Q: The target is a transcription factor zinc-finger domain-containing protein: MTPTPDFLDGNAAAGDLESLFGTDMTMASGQCHGCGKQMMLAETHAYLAGPGTVLRCPGCDGVLLRMVRSPHDMWLDASGLDHLRLPAPA

The starting design is a 93-residue minibinder: LTILTIFIRSNRFRIRYRDPGGEIRTVEMSAREAKRFLRELANDPDPEIRRLARRALRELEEEDDDDFEVTPRLVPTIINILAILARRRARQQ

This is the structural model for those sequences.
């Protein structure tokens, strides 16, 4: 049995992001607005314990992205990123 | 352009983004309005916009016939078109 971590890697959010962006997000990358760190989705820290998903920067712990899903809505806040680079669709 | 927020409801979406000039802009549409927008863009003078809009309309027709819901392909298509329009604005300077 492994310890219960405070976070998962950012690939834990890949399914929700794919449903929003219409492409495989496991190769997505971005740049933290707070500290400028460039990173892949897998390098971010995902927090899934609450009502939504939060990705935080591994360098500065700033919020990069928040996502909340309900039966009728999906909400994404990506203002913590300077950019988000998506892989090209096939 | 830099995406700030996206809100999706079953029949509408809202996108807030920062364009290359730093201005924050908001686009909000129903799925029906977005499809109408794409139909108008299928006749846009810009051949890149025409091609993207026509491809998007074909893909939406291949999916469910329900034009009241936001589908997985709709929001990414609109984002790509907004990026082209932002680039066109920058070129006019």
């Amino acid at each position: 049995m492994t310890p219960t971590p405070d976070f998962l890697d950012g690939n834990a959010a890949a399914g929700d992001l794919e449903s929003l962006f219409g492409t495989d997000m496991t190769m997505a990358s971005g740049q933290c607005h707070g500290c400028g760190k460039q990173m892949m989705l897998a390098e971010t820290h995902a927090y899934l314990a609450g009502p939504g998903t939060v990705l935080r920067c591994p360098g500065c712990d700033g919020v990069l992205l928040r996502m909340v899903r309900s039966p009728h809505d999906m909400w994404l806040d990506a203002s913590g990123l300077d950019h988000l680079r998506l892989p090209a669709p096939a | 352009l830099t995406i700030l927020t996206i809100f999706i409801r079953s029949n509408r979406f809202r996108i807030r983004y920062r364009d290359p000039g730093g201005e924050i802009r908001t686009v909000e549409m129903s799925a029906r309005e977005a499809k109408r927008f794409l139909r108008e863009l299928a006749n846009d003078p810009d051949p890149e916009i025409r091609r993207l809009a026509r491809r998007a309309l074909r893909e939406l027709e291949e999916e469910d016939d329900d034009d009241f819901e936001v589908t997985p392909r709709l929001v990414p298509t609109i984002i790509n078109i907004l990026a082209i329009l932002a680039r066109r604005r920058a070129r006019q300077q």

Where do they meet?

A: The binder's first strand pairs with a target strand and its flanking loops, making backbone hydrogen bonds to target H72, M74, L76, A78 and S79. Alongside, a target helix offers the hydrophobic L20 and F21 to that strand, and the binder's third helix also reaches F21. All structures and outcomes here are computed predictions, with no experimental confirmation. Each mutant is built on and compared with the template, the best design so far.

Q: Binder L4 pairs with the backbone of target A78 and S79, while I8 touches target L20 and M74. What do the replacements L4F and I8V do?

A: They are predicted to destabilize the complex, and no reliable binding mode emerges. Added bulk at position 4 or reduced packing at 8 could be responsible.

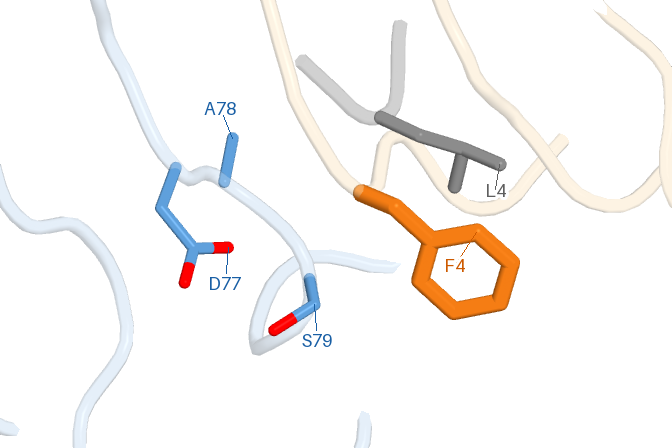
L4F beside target D77, A78 and S79, with the old side chain gray, the new one orange and target residues blue. Dashes in these pictures mark polar contacts in a single prediction; the description keeps to bonds found in a majority of the models.

Q: What about L4F with F7L, where binder F7 rests against target W75?

A: Predicted affinity is lower, and the binder's placement is uncertain. Leucine may cover the tryptophan less well than a ring does, though L4F could also explain the result.

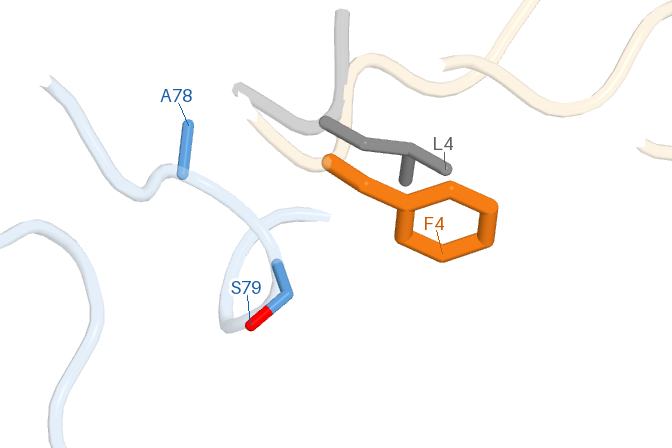
L4F near target A78 and S79.

Q: And L4F with F7D, putting an acid at that W75 contact?

A: This is a predicted loss, without a dependable pose. Aspartate might be repelled by nearby target D73. L4F is common to all the mutants so far, but is never tested alone.

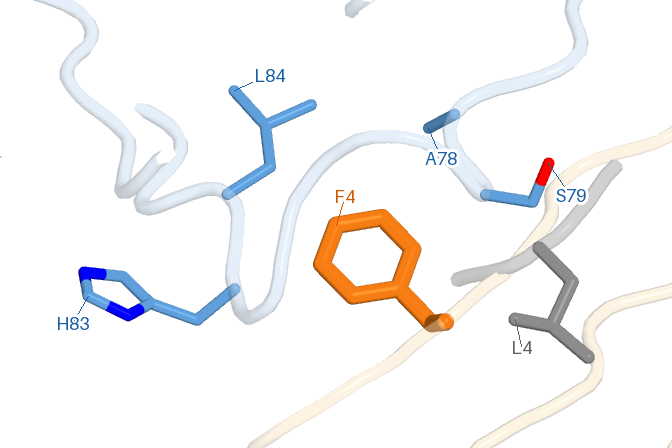
L4F with target A78, S79, H83 and L84.

Q: Binder I6 nestles against target L20, F21 and L76, and R9 forms a salt bridge with target D73. How do I6F and R9N fare?

A: They are predicted to be deleterious, leaving the interface unresolved. Phenylalanine may crowd the hydrophobic patch, and asparagine lacks the charge for a salt bridge.

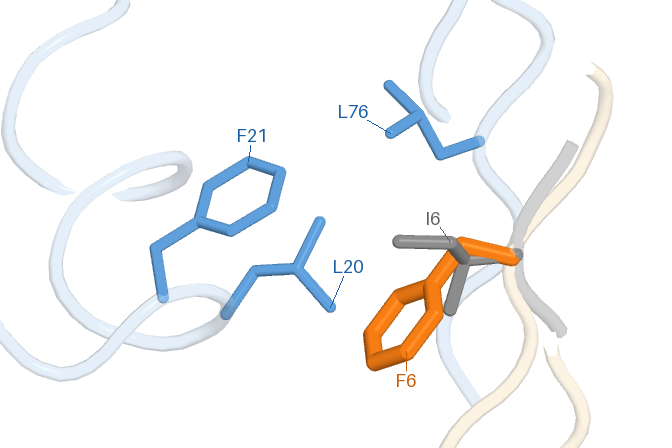
I6F among target L20, F21 and L76.

Q: Suppose I6R alters that same contact, together with P72Y, where the third-helix proline grazes target S19, L20 and G22?

A: The pair is predicted to be neutral, so the template stays. With no trustworthy pose, contacts cannot explain why a charge at a hydrophobic position carries no net cost.

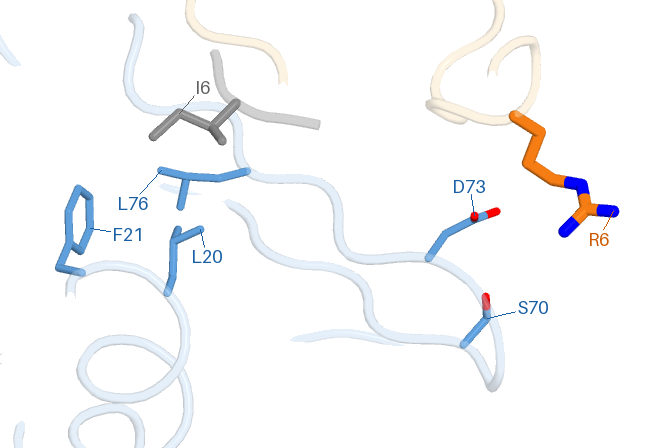
I6R laid onto the earlier design's pose, with target L20, F21, S70, D73 and L76.

Q: What of R9K, at the bridge to target D73, with P76M, where proline touches target F21?

A: Predicted affinity is about the same, and neither is kept. Lysine preserves the salt bridge and methionine the F21 contact. Binder P72 gains packing against target L20 while I6 loses F21, perhaps an even trade.

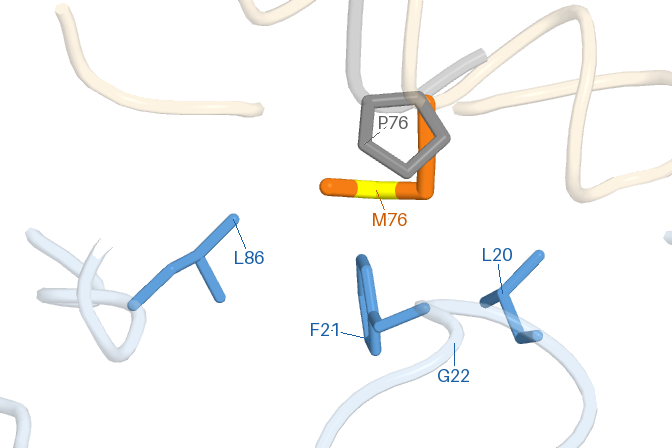
P76M near target L20, F21, G22 and L86.

Q: How about F7E, at the contact with target W75, plus E48R, at a second-helix position with no lasting target contact?

A: The result is a predicted loss, with no settled binding mode. As with aspartate, an acid near target W75 and D73 is a plausible cause.

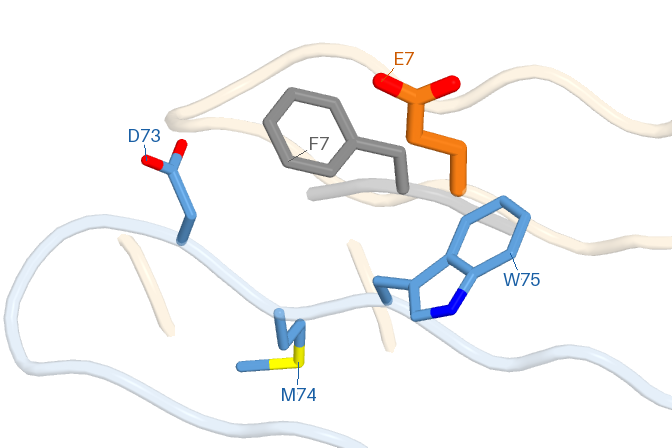
F7E beside target D73, M74 and W75.

Q: Binder P72 only brushes the target, and R73 makes no consistent contact. What happens with P72L and R73V?

A: They are predicted to stabilize the complex, and this mutant becomes the template. L72 lightly touches target S19, L20 and R69, and V73 has no regular partner. However, binder F68 now lies against target H72, D73 and M74, suggesting that the third helix settles differently, possibly because a proline is gone.

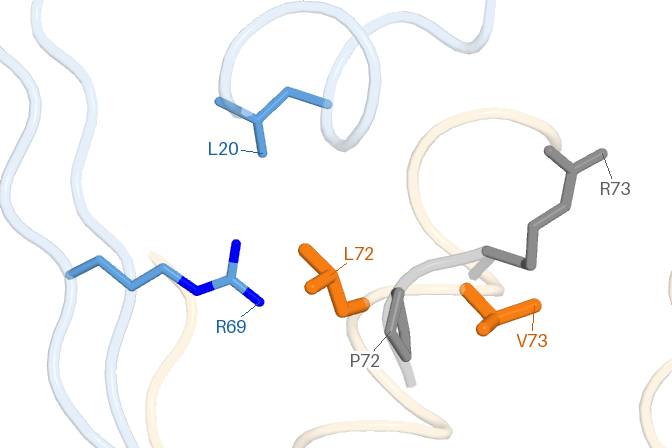
P72L and R73V, with the old binder laid onto the new pose, near target L20 and R69.

Q: In this template, binder P76 touches target L20, F21 and G22. What if P76I accompanies F68L, at the contact with target H72 to M74?

A: Predicted affinity is far lower, and the binder cannot be placed reliably. Losing the broad ring may weaken packing, while the branched isoleucine may fit poorly where proline sits.

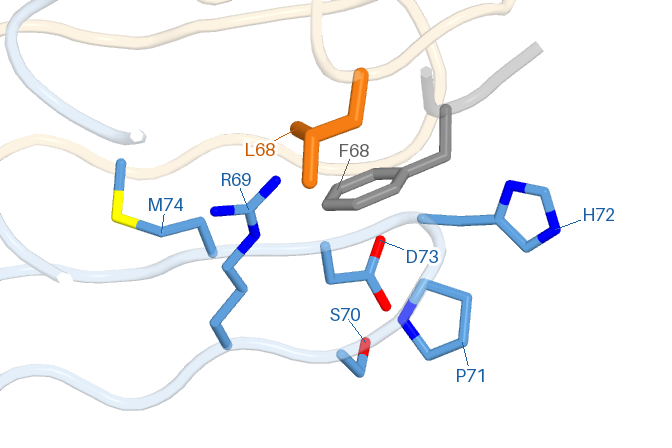
F68L beside target R69 through M74.

Q: And F68L with L72M, where leucine skims target S19, L20 and R69?

A: That is predicted to be deleterious. L68 keeps target H72 and D73 but loses M74, which M72 picks up, and binder R9 stops packing against D73. Leucine probably cannot span this surface as phenylalanine does.

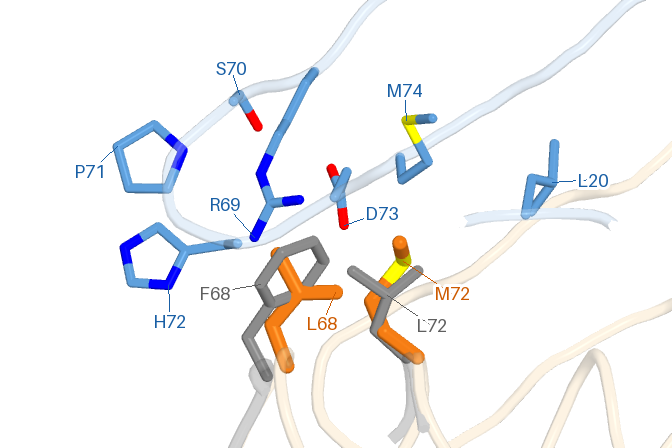
F68L and L72M with target L20 and R69 through M74.

Q: Binder I3 has marginal contact with target F21, L76 and A78, while I8 meets target M74 through both backbone and side chain. What do I3F and I8Y do?

A: They bring a large predicted loss, with no clear docking arrangement. The aromatic rings may be too bulky to let the strands pair.

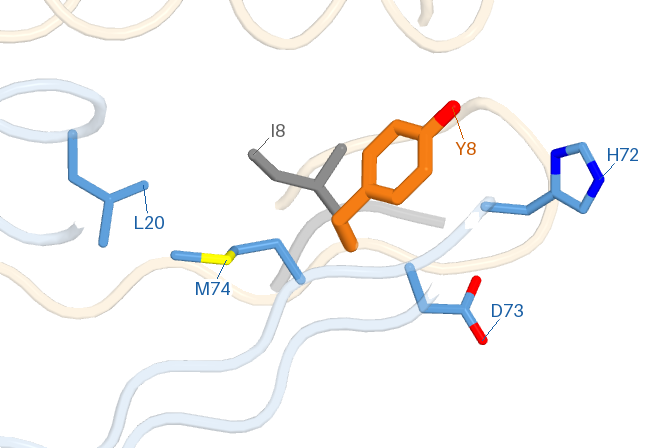
I8Y laid onto the earlier design's pose, with target L20, H72, D73 and M74.

Q: What about F7H, D67S and N80R? Of the old residues, only F7 consistently touches the target, at W75.

A: Predicted affinity is higher, and all three enter the template. H7 still lies against W75 and adds a hydrogen bond to target D73, R80 bonds to the backbone of target F21, and S67 has no persistent contact. Histidine seems suited here as both a ring and a hydrogen-bond donor, though its contribution is not isolated.

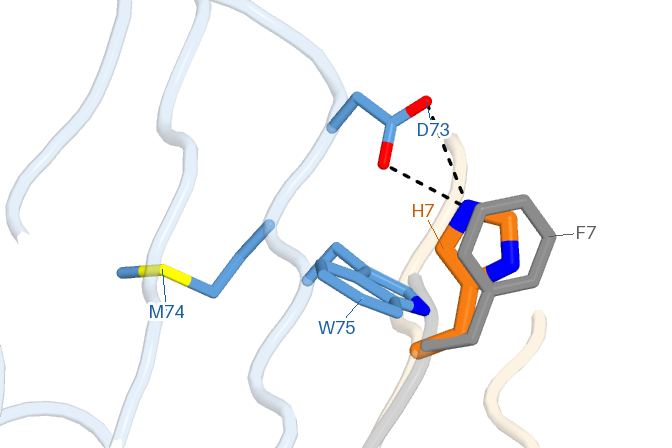
F7H beside target D73, M74 and W75.

Q: Binder F68 covers target H72 to M74, and I79 leans on target F21. How do F68K and I79M fare?

A: They are predicted to destabilize the complex. K68 trades the ring's packing for a hydrogen bond to the backbone of target S70, and binder H7 loses its bond to D73. M79 retains F21 and R80 reaches target P89, apparently without compensating.

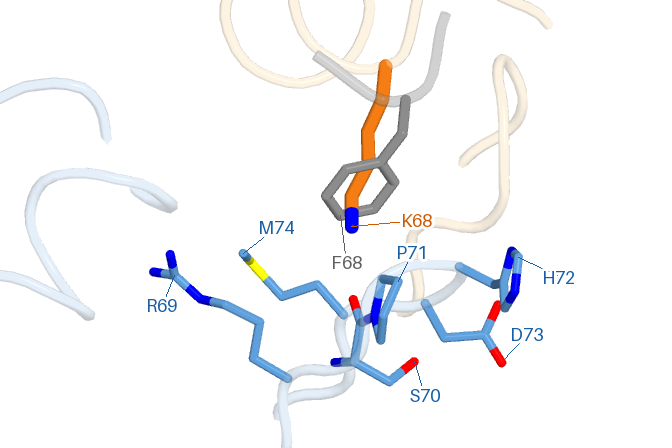
F68K beside target R69 through M74.

Q: And H7N with F68N, replacing the rings that meet target W75 and H72 to M74?

A: The predicted loss is large, and the pose is uncertain. Asparagine can form hydrogen bonds, but probably offers too little packing surface.

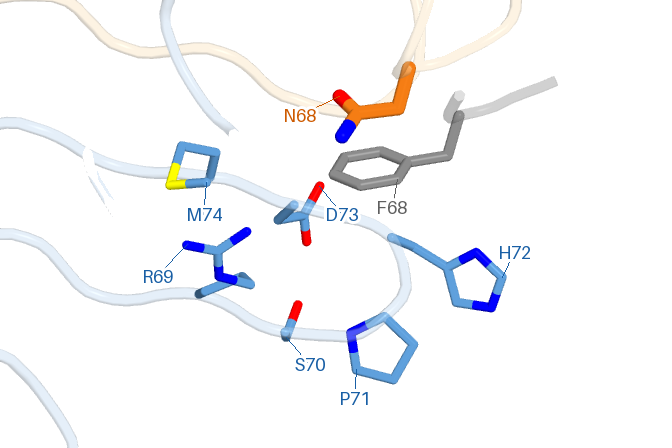
F68N near target R69 through M74.

Q: Binder I6 touches target L20 and F21, and I8 touches target M74. What follows from I6H and I8Y?

A: Predicted affinity is much lower, with no credible interface. Rings bearing polar groups may fit badly on this hydrophobic side of the strand.

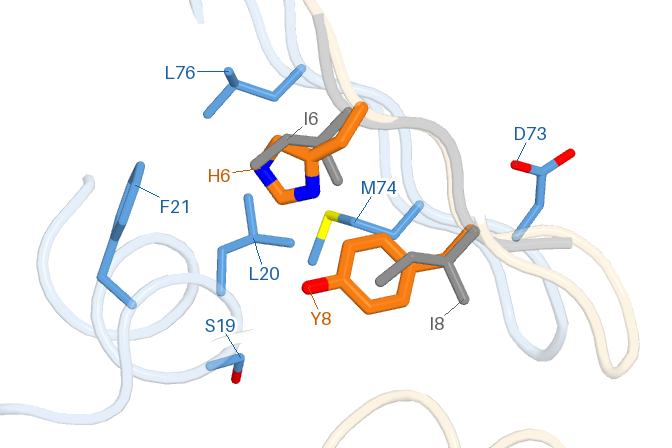
I6H and I8Y laid onto the earlier design's pose, with target S19, L20, F21, D73, M74 and L76.

Q: What about I6F, facing target L20 and F21, with F68M, facing target H72 to M74?

A: This mutant is predicted to be strongly deleterious, and its placement is unresolved. Crowding at 6 and loss of the flat ring at 68 could both contribute.

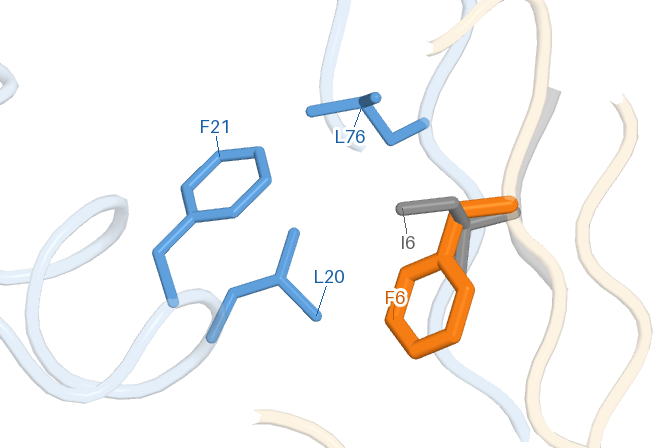
I6F near target L20, F21 and L76.

Q: Binder S10, in a loop, pairs with the backbone of target H72. What if S10N joins I8Y, at the contact with target M74?

A: They are predicted to destabilize the complex greatly, leaving no reliable pose. Every mutant with I8Y shows a large predicted loss, which suggests tyrosine is too big here, although it never appears alone.

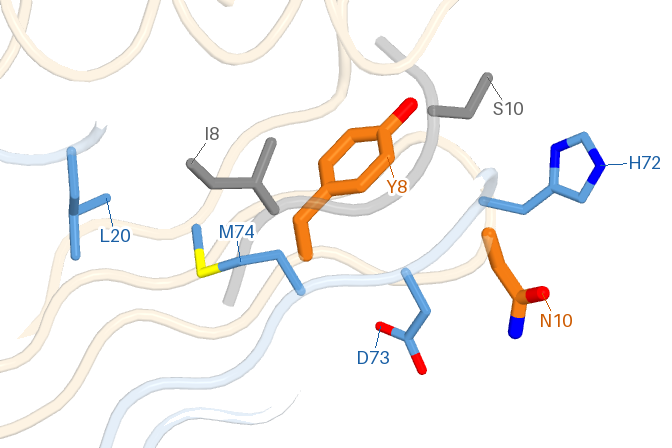
I8Y and S10N with target L20, H72, D73 and M74.

Q: How about L4R and I6L, where L4 pairs with target A78 and I6 touches target L20 and F21?

A: Predicted affinity is lower. The backbone bonds to target A78 and L76 survive, but L6 misses F21 and binder L72 loses packing against target S19. Isoleucine's shape may fit better, though the arginine could also be responsible.

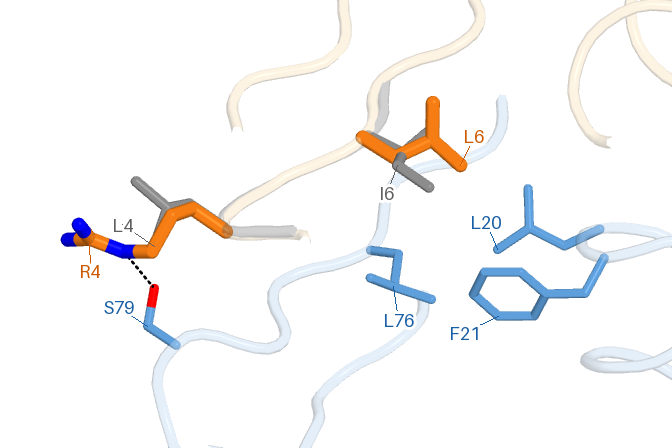
I6L and L4R with target L20, F21, L76 and S79.

Q: Binder V73 has no regular target contact, and I79 rests on target F21. What do V73R and I79R do?

A: They give a predicted gain and join the template. R79 still lies against F21 and adds a hydrogen bond to its backbone, although binder I6 loses its F21 contact. The restored R73 has no lasting partner, so the likelier cause is R79, whose aliphatic stem can pack while its tip donates a hydrogen bond.

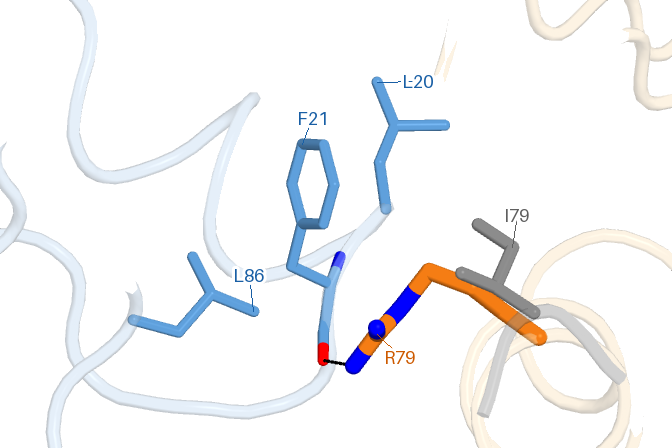
I79R near target L20, F21 and L86.

Q: Which design is best overall?

A: That one, carrying F7H, D67S, P72L, I79R and N80R. Its predicted affinity is far higher than the starting design's, and its interface is modelled with confidence.

Its sequence is: LTILTIHIRSNRFRIRYRDPGGEIRTVEMSAREAKRFLRELANDPDPEIRRLARRALRELEEEDDDSFEVTLRLVPTIRRILAILARRRARQQ

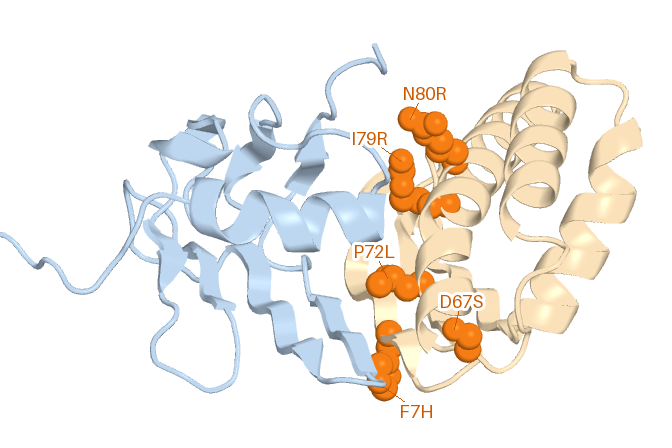
The final complex, with the target pale blue, the binder pale orange and side chains that differ from the start as orange spheres.

Q: What does this target want from a binder?

A: The predictions favor backbone pairing from binder positions 4, 6, 8 and 10 to target A78, L76, M74 and H72. Isoleucines suit 6 and 8, packing against L76 and M74. On the strand's other face, histidine at 7 meets target W75 and D73, and a positive charge at 9 bridges to D73.

In the third helix, they favor phenylalanine at 68 against target P71 to D73, leucine at 72 near target S19, and arginine at 79 engaging both the ring and backbone of target F21. Proline at 76 also covers F21, with methionine apparently tolerated.

Because the replacements come in combinations, individual effects remain inferences. Still, the predictions argue against phenylalanine at 4, aromatic rings at 6 or 8, acids at 7, and giving up the ring at 68.